Biochemist: The starting design is a nanobody against the N-terminal DNA-binding domain protein of an iron-dependent repressor from Eubacteriales.

Target: MLTYAQKKYLFAIYRLGQTGGVISSSDVSRLVGVSKASTVKMTQRLSDEGYILKEPYGKISLTDAGIKASSALFSSCLILCDFLKNRVGIDEKEADEDAVRIVAQVSENTVDKLVRFALGDAVNA

Starting nanobody: QVQLQESGGGLVQAGGSLRLSCAASGNTFGIIFMGWYRQAPGKEREFVAGIFNDGKTYYADSVKGRFTISRDNAKNTVYLQMNSLKPEDTAVYYCAVFQYGRGLIVGYTQYWGQGTQVTVSS

Folding the sequences together gives this model.
């Protein structure tokens, strides 16, 4: 089962893929805010567990399992991050990190209800 | 950037059904959420139902079991099937679309339709 740390890396890899470019381990290290050594260890673990493929020259891609795991997080993170930032007043970086923490570590039922609450709050644009 | 066209509203007797549609056009890349909000006279606009591009759905408690949301991603169109309609469902129904931007910062822009009237007579 994926740990919080693994989910954080997978979500970072997924977001990098949304920009349309090649995903490098250097980009992952920079986005997650950790050392290159930590990134090498975690990406190897994710590869060993079948969530990513490591390719030549530090290139990374998501497997089908990796896409499923990371896309399930994306919609909830998007809604909660925006709510934390724009309605609760949390700094953008902290809101991004906390949205991942909530979705990754809180029960699915609670996350679903939080997302629904945030969707209801969006009416006041 | 995104234009929304709602249809399907009208007058219906209690217990009846209506099907709302909302089509998005223009720059539609990055649409991740399509949904419906409603506003009754003298009340705040409220969430009704929404669907994400991965198929995940959310409903207000007041419409669960009676309303069904669906989406055609190829047409960028969302549908709301409203069954067992009640007089308290009377409202202007607004289509809402959330479009994320490309980049590393998570965020989205909201687009809203002009609204379609649904009136449920007793």
């Amino acid at each position: 089962m994926l740990t919080y740390a693994q989910k954080k890396y997978l979500f970072a890899i997924y977001r990098l893929g949304q920009t349309g470019g090649v995903i490098s381990s250097s980009d992952v290290s920079r986005l997650v805010g950790v050392s290159k050594a930590s990134t090498v260890k975690m990406t190897q673990r994710l590869s060993d567990e079948g969530y990513i493929l490591k390719e030549p020259y530090g290139k990374i891609s998501l497997t089908d399992a990796g896409i499923k795991a990371s896309s399930a997080l994306f919609s909830s993170c998007l809604i909660l991050c925006d709510f934390l930032k724009n309605r609760v007043g949390i700094d953008e970086k902290e809101a991004d990190e906390d949205a991942v923490r909530i979705v990754a570590q809180v029960s699915e039922n609670t996350v679903d209800k939080l997302v629904r609450f945030a969707l209801g709050d969006a009416v006041n644009a | 950037q995104v234009q929304l066209q709602e249809s399907g509203g009208g007058l219906v007797q209690a217990g009846g059904s209506l099907r709302l549609s909302c089509a998005a056009s223009g720059n539609t890349f990055g649409i991740i959420f399509m949904g419906w909000y409603r506003q009754a006279p003298g009340k705040e606009r409220e969430f009704v139902a929404g669907i994400f591009n991965d198929g995940k759905t959310y409903y207000a408690d007041s419409v669960k079991g009676r309303f069904t949301i669906s989406r055609d991603n190829a047409k960028n169109t969302v549908y709301l099937q409203m069954n067992s309609l009640k007089p308290e469902d009377t409202a202007v129904y607004y289509c809402a679309v959330f479009q994320y931007g490309r980049g590393l910062i998570v965020g989205y822009t909201q687009y809203w339709g002009q609204g379609t009237q649904v009136t449920v007579s007793s």

How does it sit?

Structural biologist: The structures and binding effects, however plausible, are computed rather than measured. With each chain numbered sequentially, the binder's framework residues Tyr37 and Phe47 meet target Leu119, and CDR2's Tyr58 covers target Asp112, Val115, Arg116 and Leu119. In CDR3, Tyr100, Val106 and Tyr108 surround target Leu78.

Biochemist: What does F52W/Y59R/Y108G do?

Structural biologist: Predicted affinity is far lower. Glycine removes the CDR3 ring that covers target Leu78 and Ile79 and hydrogen-bonds to Asp82. In CDR2, Trp52 trades target Leu119 for Leu78, and position 59 loses its backbone bond to target Arg116. The whole nanobody shifts, so blame is hard to assign.

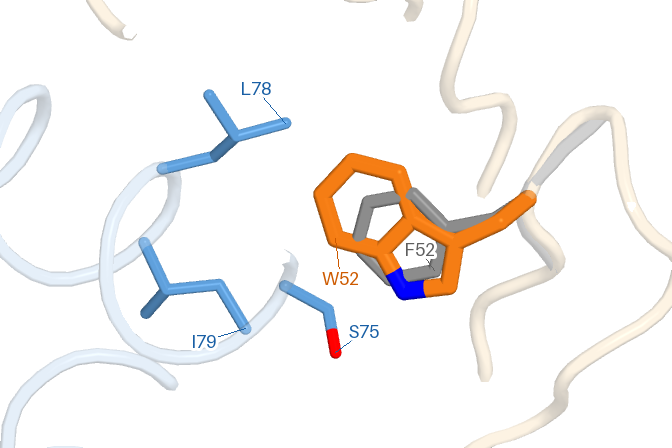
F52W near target Ser75, Leu78 and Ile79, with the old binder overlaid on the new pose, the old side chain gray, the new orange and target residues blue. Each close-up shows one of several predicted models, with close polar atoms joined by dashes; the text counts only contacts that most of the models share.

Biochemist: And G101T/G107S, on the starting design?

Structural biologist: It ranks better and becomes the working design, on which replacements build until something outranks it. The contacts explain little: CDR3 position 101 still has no stable partner, and Ser107 only grazes target Leu78 and Lys85, though binder Val106 gains target Asp96. Replacing two glycines may stiffen the loop.

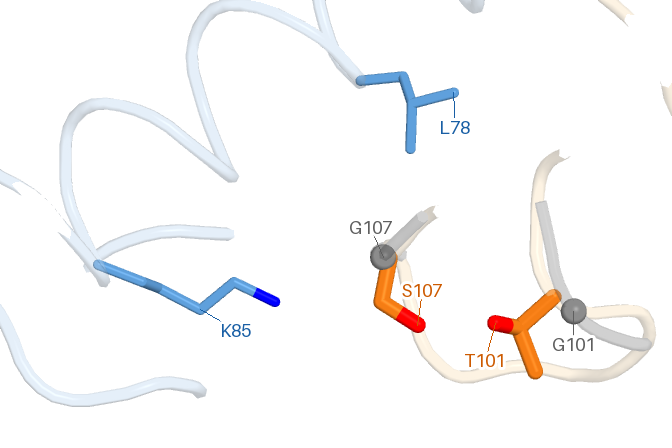
G101T/G107S with target Leu78 and Lys85.

Biochemist: What about R102P/S107L in that loop?

Structural biologist: Predicted affinity decreases. Pro102 gives up arginine's faint contacts with target Gln18 and Gly20, while Leu107 remains peripheral. Binder Val106 loses its backbone bond to target Lys85, suggesting a less suitable loop shape.

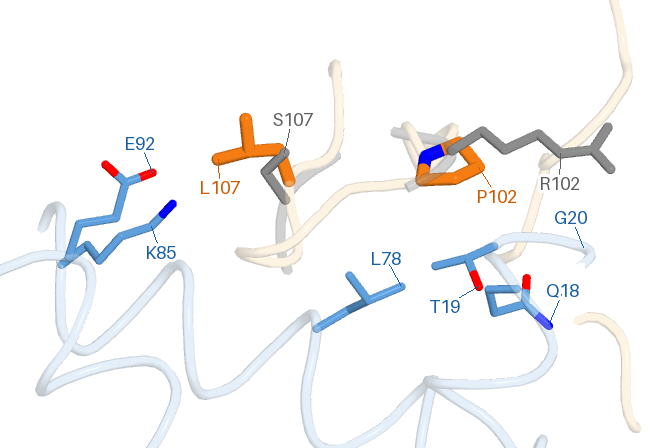
R102P/S107L with target Gln18, Gly20, Leu78, Lys85 and Glu92.

Biochemist: How does D54N/Y108H fare?

Structural biologist: It is expected to be a weaker binder. CDR2's Asn54 only skims the surface around target Ala72, as aspartate does. His108 keeps target Leu78 but loses Ile79 and the hydrogen bond to Asp82, perhaps because its smaller ring lacks tyrosine's reach.

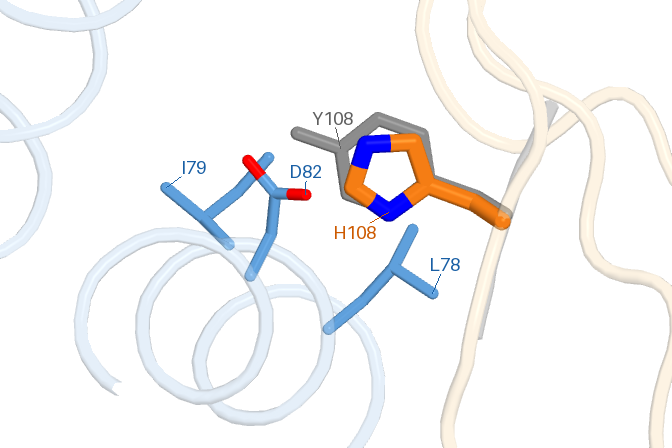
Y108H beside target Leu78, Ile79 and Asp82.

Biochemist: What comes of I105L/V106F/Q110R?

Structural biologist: Predicted affinity is about the same, so the working design stays. In CDR3, Leu105 reaches target Phe11, Ala12 and Leu31, Phe106 adds target Phe74 and Cys77, and Arg110 forms a salt bridge with target Asp82. Losses elsewhere, including binder Tyr58's hydrogen bond to target Asp112, may offset these gains.

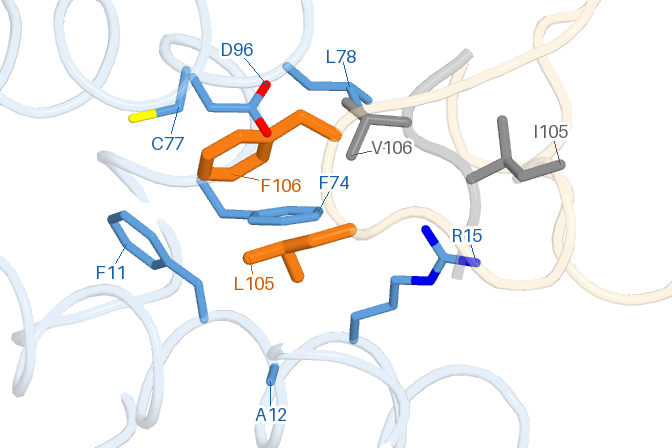
I105L/V106F among target Phe11, Ala12, Phe74, Cys77 and Leu78.

Biochemist: And F33I/Y108M?

Structural biologist: That design ranks worse. CDR1's Ile33 keeps target Leu119 and adds Ile79. Met108 still lies against target Leu78, but loses Ile79 and the Asp82 hydrogen bond. The parallel with histidine suggests that this site suits tyrosine's combination of ring and hydroxyl.

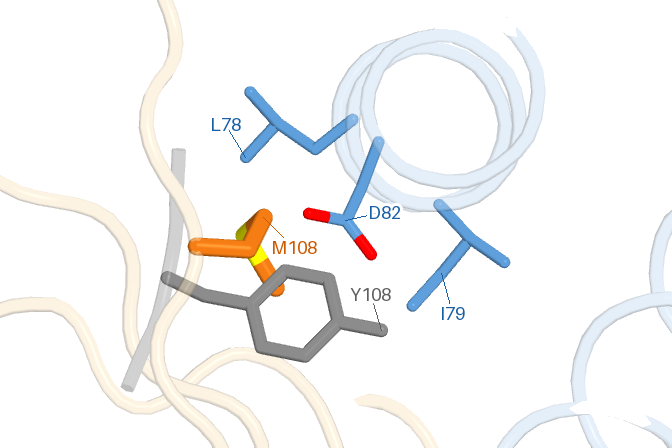
Y108M beside target Leu78, Ile79 and Asp82.

Biochemist: What happens with Y100T/V106L?

Structural biologist: The ranking hardly moves, and neither replacement is kept. Leu106 extends beyond valine's contacts to target Phe11, Phe74 and Cys77, while the shorter Thr100 holds target Phe74 and Leu78 but loses Gln18. Gain and loss may cancel.

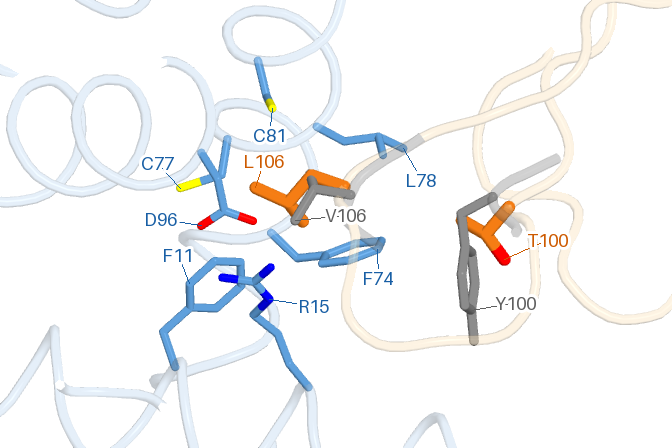
Y100T/V106L with target Phe11, Arg15, Phe74, Cys77 and Leu78.

Biochemist: How about Y58P/F98Y?

Structural biologist: Predicted affinity decreases sharply. Tyr58 hydrogen-bonds to target Asp112 and spreads across Val115, Arg116 and Leu119, whereas proline merely brushes Leu119 and may distort the binder's strand. CDR3's Tyr98 keeps target Ile79 and adds Leu119, making proline the likelier cause.

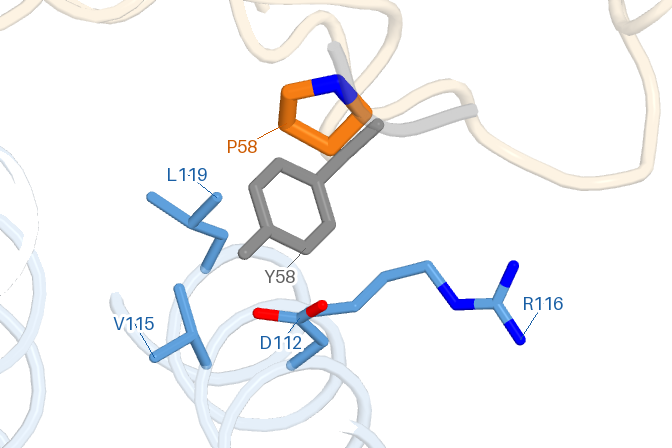
Y58P facing target Asp112, Val115, Arg116 and Leu119.

Biochemist: What does F52K/L104S give?

Structural biologist: Predicted affinity is essentially unchanged, so the working design stands. Lys52 exchanges nonpolar contact with target Val115 and Leu119 for hydrogen bonds to Ser75 and Ser76. CDR3's Ser104 lets go of target Arg15, Leu16 and Thr19. The new polar bonds may compensate.

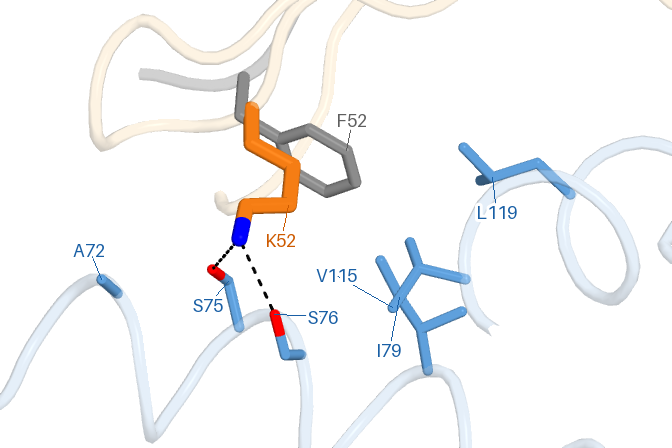
F52K with target Ser75, Ser76, Ile79, Val115 and Leu119.

Biochemist: And D54W/S107K?

Structural biologist: It ranks about level and is not carried forward. Unlike aspartate, Trp54 rests against target Lys68, Ser71 and Ala72 and hydrogen-bonds to Ser75, while Lys107 stays marginal. Binder Val106 loses target Arg15, but it is unclear why the added surface brings no benefit.

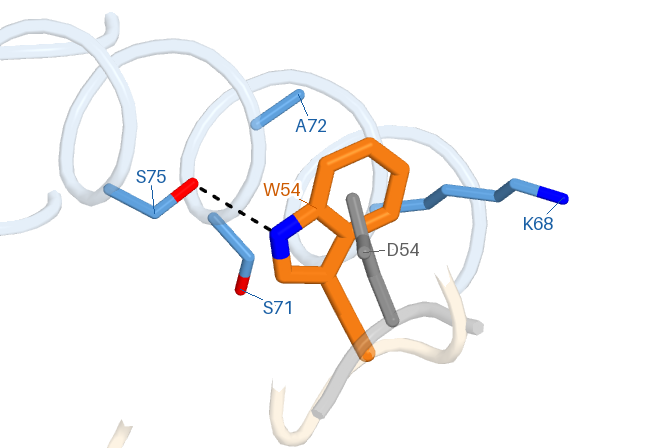
D54W near target Lys68, Ser71, Ala72 and Ser75.

Biochemist: Where does I105H/Y108D land?

Structural biologist: It is expected to be a much weaker binder. Asp108 gives up tyrosine's contacts and puts a negative charge beside target Asp82, probably turning a hydrogen bond into repulsion. His105, like the isoleucine it replaces, makes only glancing contact.

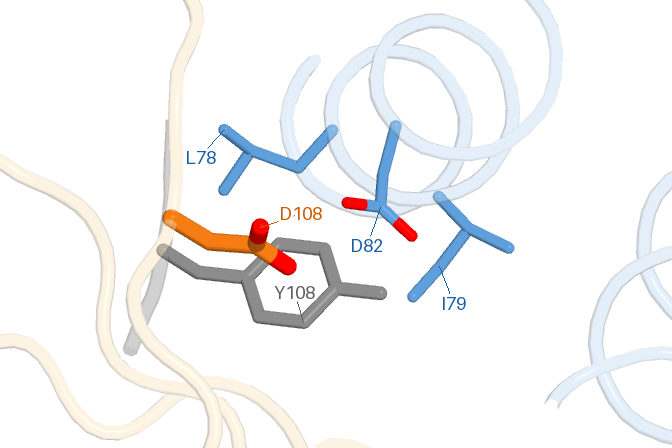
Y108D beside target Leu78, Ile79 and Asp82.

Biochemist: What about F98W/Y100Q?

Structural biologist: Predicted affinity is lower, although Trp98 adds target Leu119 and Ala122. Gln100 keeps target Gln18 and Leu78 but loses Phe74, which threonine retains in the earlier, level-ranking design. Covering that aromatic residue may matter, though tryptophan's bulk could also be responsible.

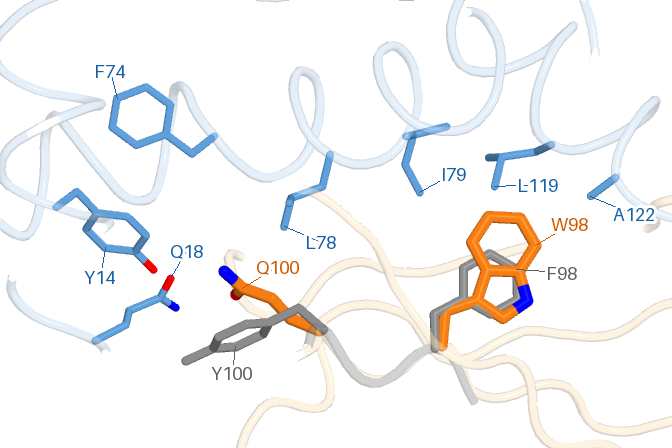
F98W/Y100Q with target Gln18, Phe74, Leu78, Leu119 and Ala122.

Biochemist: And Y100L/V106F?

Structural biologist: Predicted affinity increases, and this becomes the working design. Leu100 keeps tyrosine's partners, target Gln18, Phe74 and Leu78, and adds Arg15 and Thr19. Phe106 loses valine's backbone bond to target Lys85 but fills a largely hydrophobic patch of Phe11, Phe74, Cys77, Leu78, Cys81 and Val100. Since V106F also appears in a design with no net gain, the benefit may depend on its neighbors.

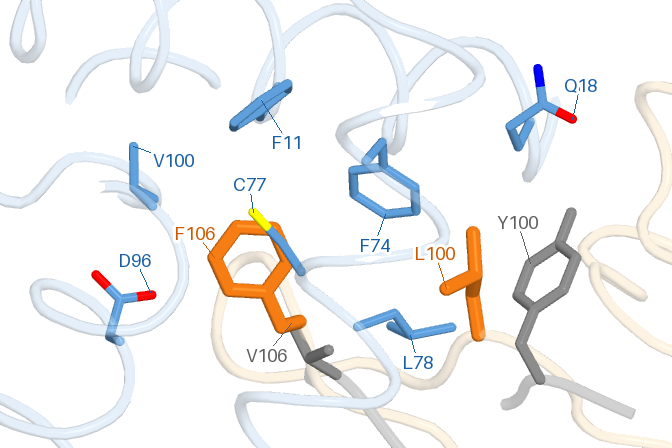
Y100L/V106F among target Phe11, Gln18, Phe74, Cys77, Leu78 and Val100.

Biochemist: How does F52L/L100F compare with that?

Structural biologist: It ranks worse. Leu52 keeps target Ser75 but trades Ile79 for Ser76, and Phe100 loses target Thr19 and Leu78. Both side chains remain hydrophobic, so shape is the likely issue.

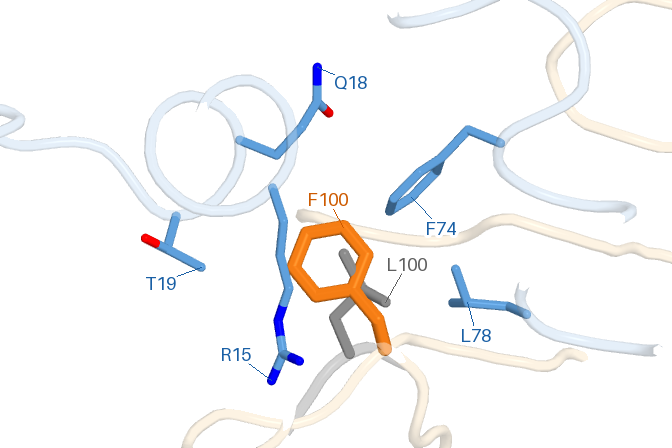
L100F with target Arg15, Gln18, Thr19, Phe74 and Leu78.

Biochemist: What follows from Y58K/L100T/I105W?

Structural biologist: Predicted affinity is much lower. Lys58 forms a salt bridge with target Asp112 but abandons Val115 and Arg116, and Thr100 retains only target Phe74. Trp105 adds target Asp96 to the Phe11, Ala12 and Leu31 that isoleucine now contacts, but loses a backbone bond to Arg15. The new charge pair apparently cannot make up for these losses.

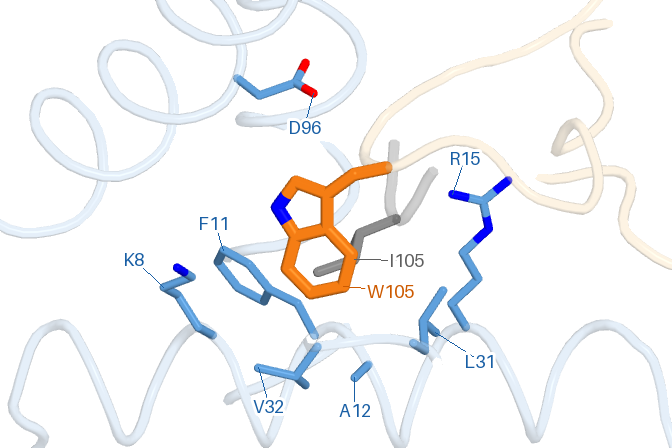
I105W near target Phe11, Ala12, Arg15, Leu31 and Asp96.

Biochemist: What about F29L/D54Y/Q110R?

Structural biologist: This is expected to be a stronger binder, and it becomes the working design. Tyr54 lies along target Ser71, Ala72 and Ser75, where aspartate scarcely reaches. Arg110 turns glutamine's faint contact into a salt bridge with target Asp82 and a hydrogen bond to Ala122's backbone. CDR1's Leu29 eases away from target Thr19. The new contacts plausibly help, but no replacement is tested alone, and Q110R also occurs in an earlier design that ranks level.

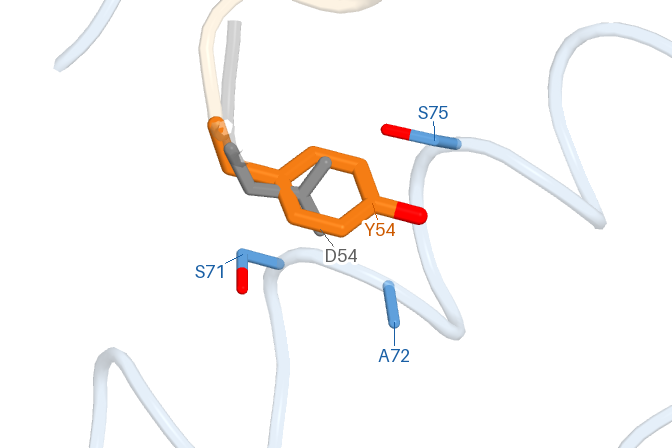
D54Y beside target Ser71, Ala72 and Ser75.

Biochemist: And Y54S/Y58W/R110I?

Structural biologist: Predicted affinity decreases. Ser54 retains only target Ser71, and Ile110 loses both of arginine's polar links. Trp58 covers the same target residues as tyrosine but lacks the Asp112 hydrogen bond. Any of these losses could contribute.

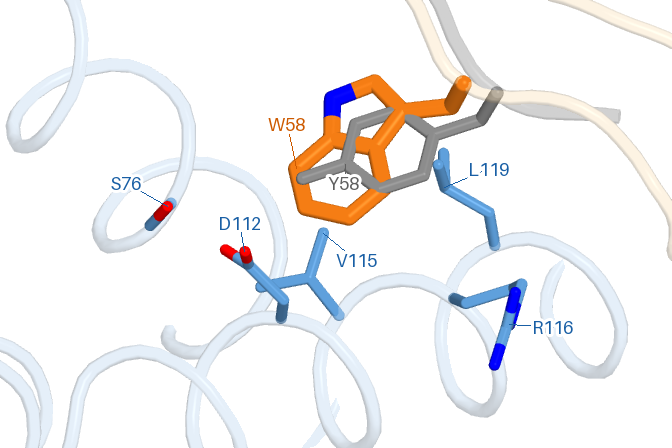
Y58W facing target Asp112, Val115, Arg116 and Leu119.

Biochemist: What does L29R/L104F do?

Structural biologist: Predicted affinity stays about level, so neither replacement is kept. Arg29 restores closer contact with target Thr19. Phe104 lies against target Glu92 and Asp96, as leucine now does, but loses the backbone bond to Arg15. That acidic surface may offer a larger hydrophobic group little.

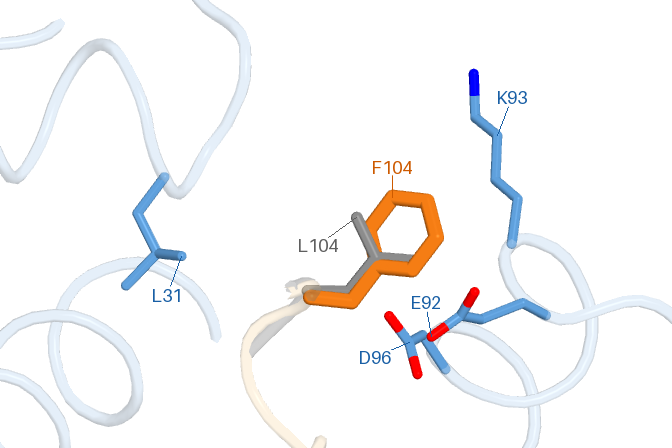
L104F near target Leu31, Glu92, Lys93 and Asp96.

Biochemist: Which design is best overall?

Structural biologist: The one carrying F29L/D54Y/Y100L/G101T/V106F/G107S/Q110R. It ranks far better than the start, and its interface is predicted with confidence.

Final sequence: QVQLQESGGGLVQAGGSLRLSCAASGNTLGIIFMGWYRQAPGKEREFVAGIFNYGKTYYADSVKGRFTISRDNAKNTVYLQMNSLKPEDTAVYYCAVFQLTRGLIFSYTRYWGQGTQVTVSS

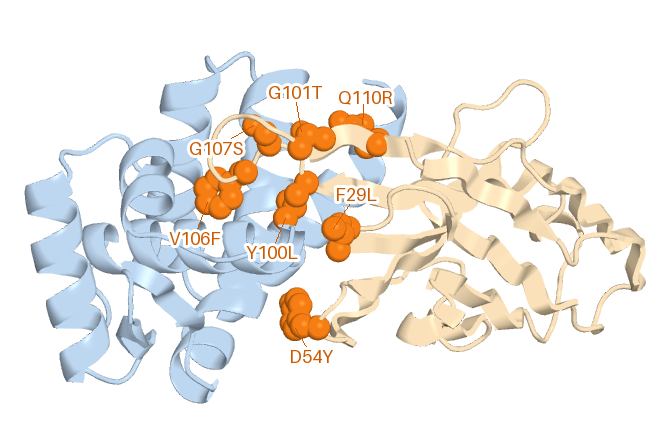
The final complex, with the target pale blue, the binder pale orange and side chains that differ from the start as orange spheres.

Biochemist: So what does this target want from a binder?

Structural biologist: The predictions favor hydrophobic coverage of target Phe74, Leu78, Ile79 and Leu119, with polar bonds alongside. Binder Tyr58 and Tyr108 appear central, each combining a broad ring with a hydrogen bond, to target Asp112 and Asp82 respectively. In the binder's CDR3, they favor leucine at 100 together with phenylalanine at 106, small polar residues over glycine at 101 and 107, and arginine at 110, accompanied by tyrosine at 54 in CDR2.

They disfavor designs that replace binder Tyr58 or Tyr108, especially with proline or lysine at 58, or glycine or a negative charge at 108. Extra bulk is no reliable gain, and because the replacements come in groups, these preferences are best treated as combinations.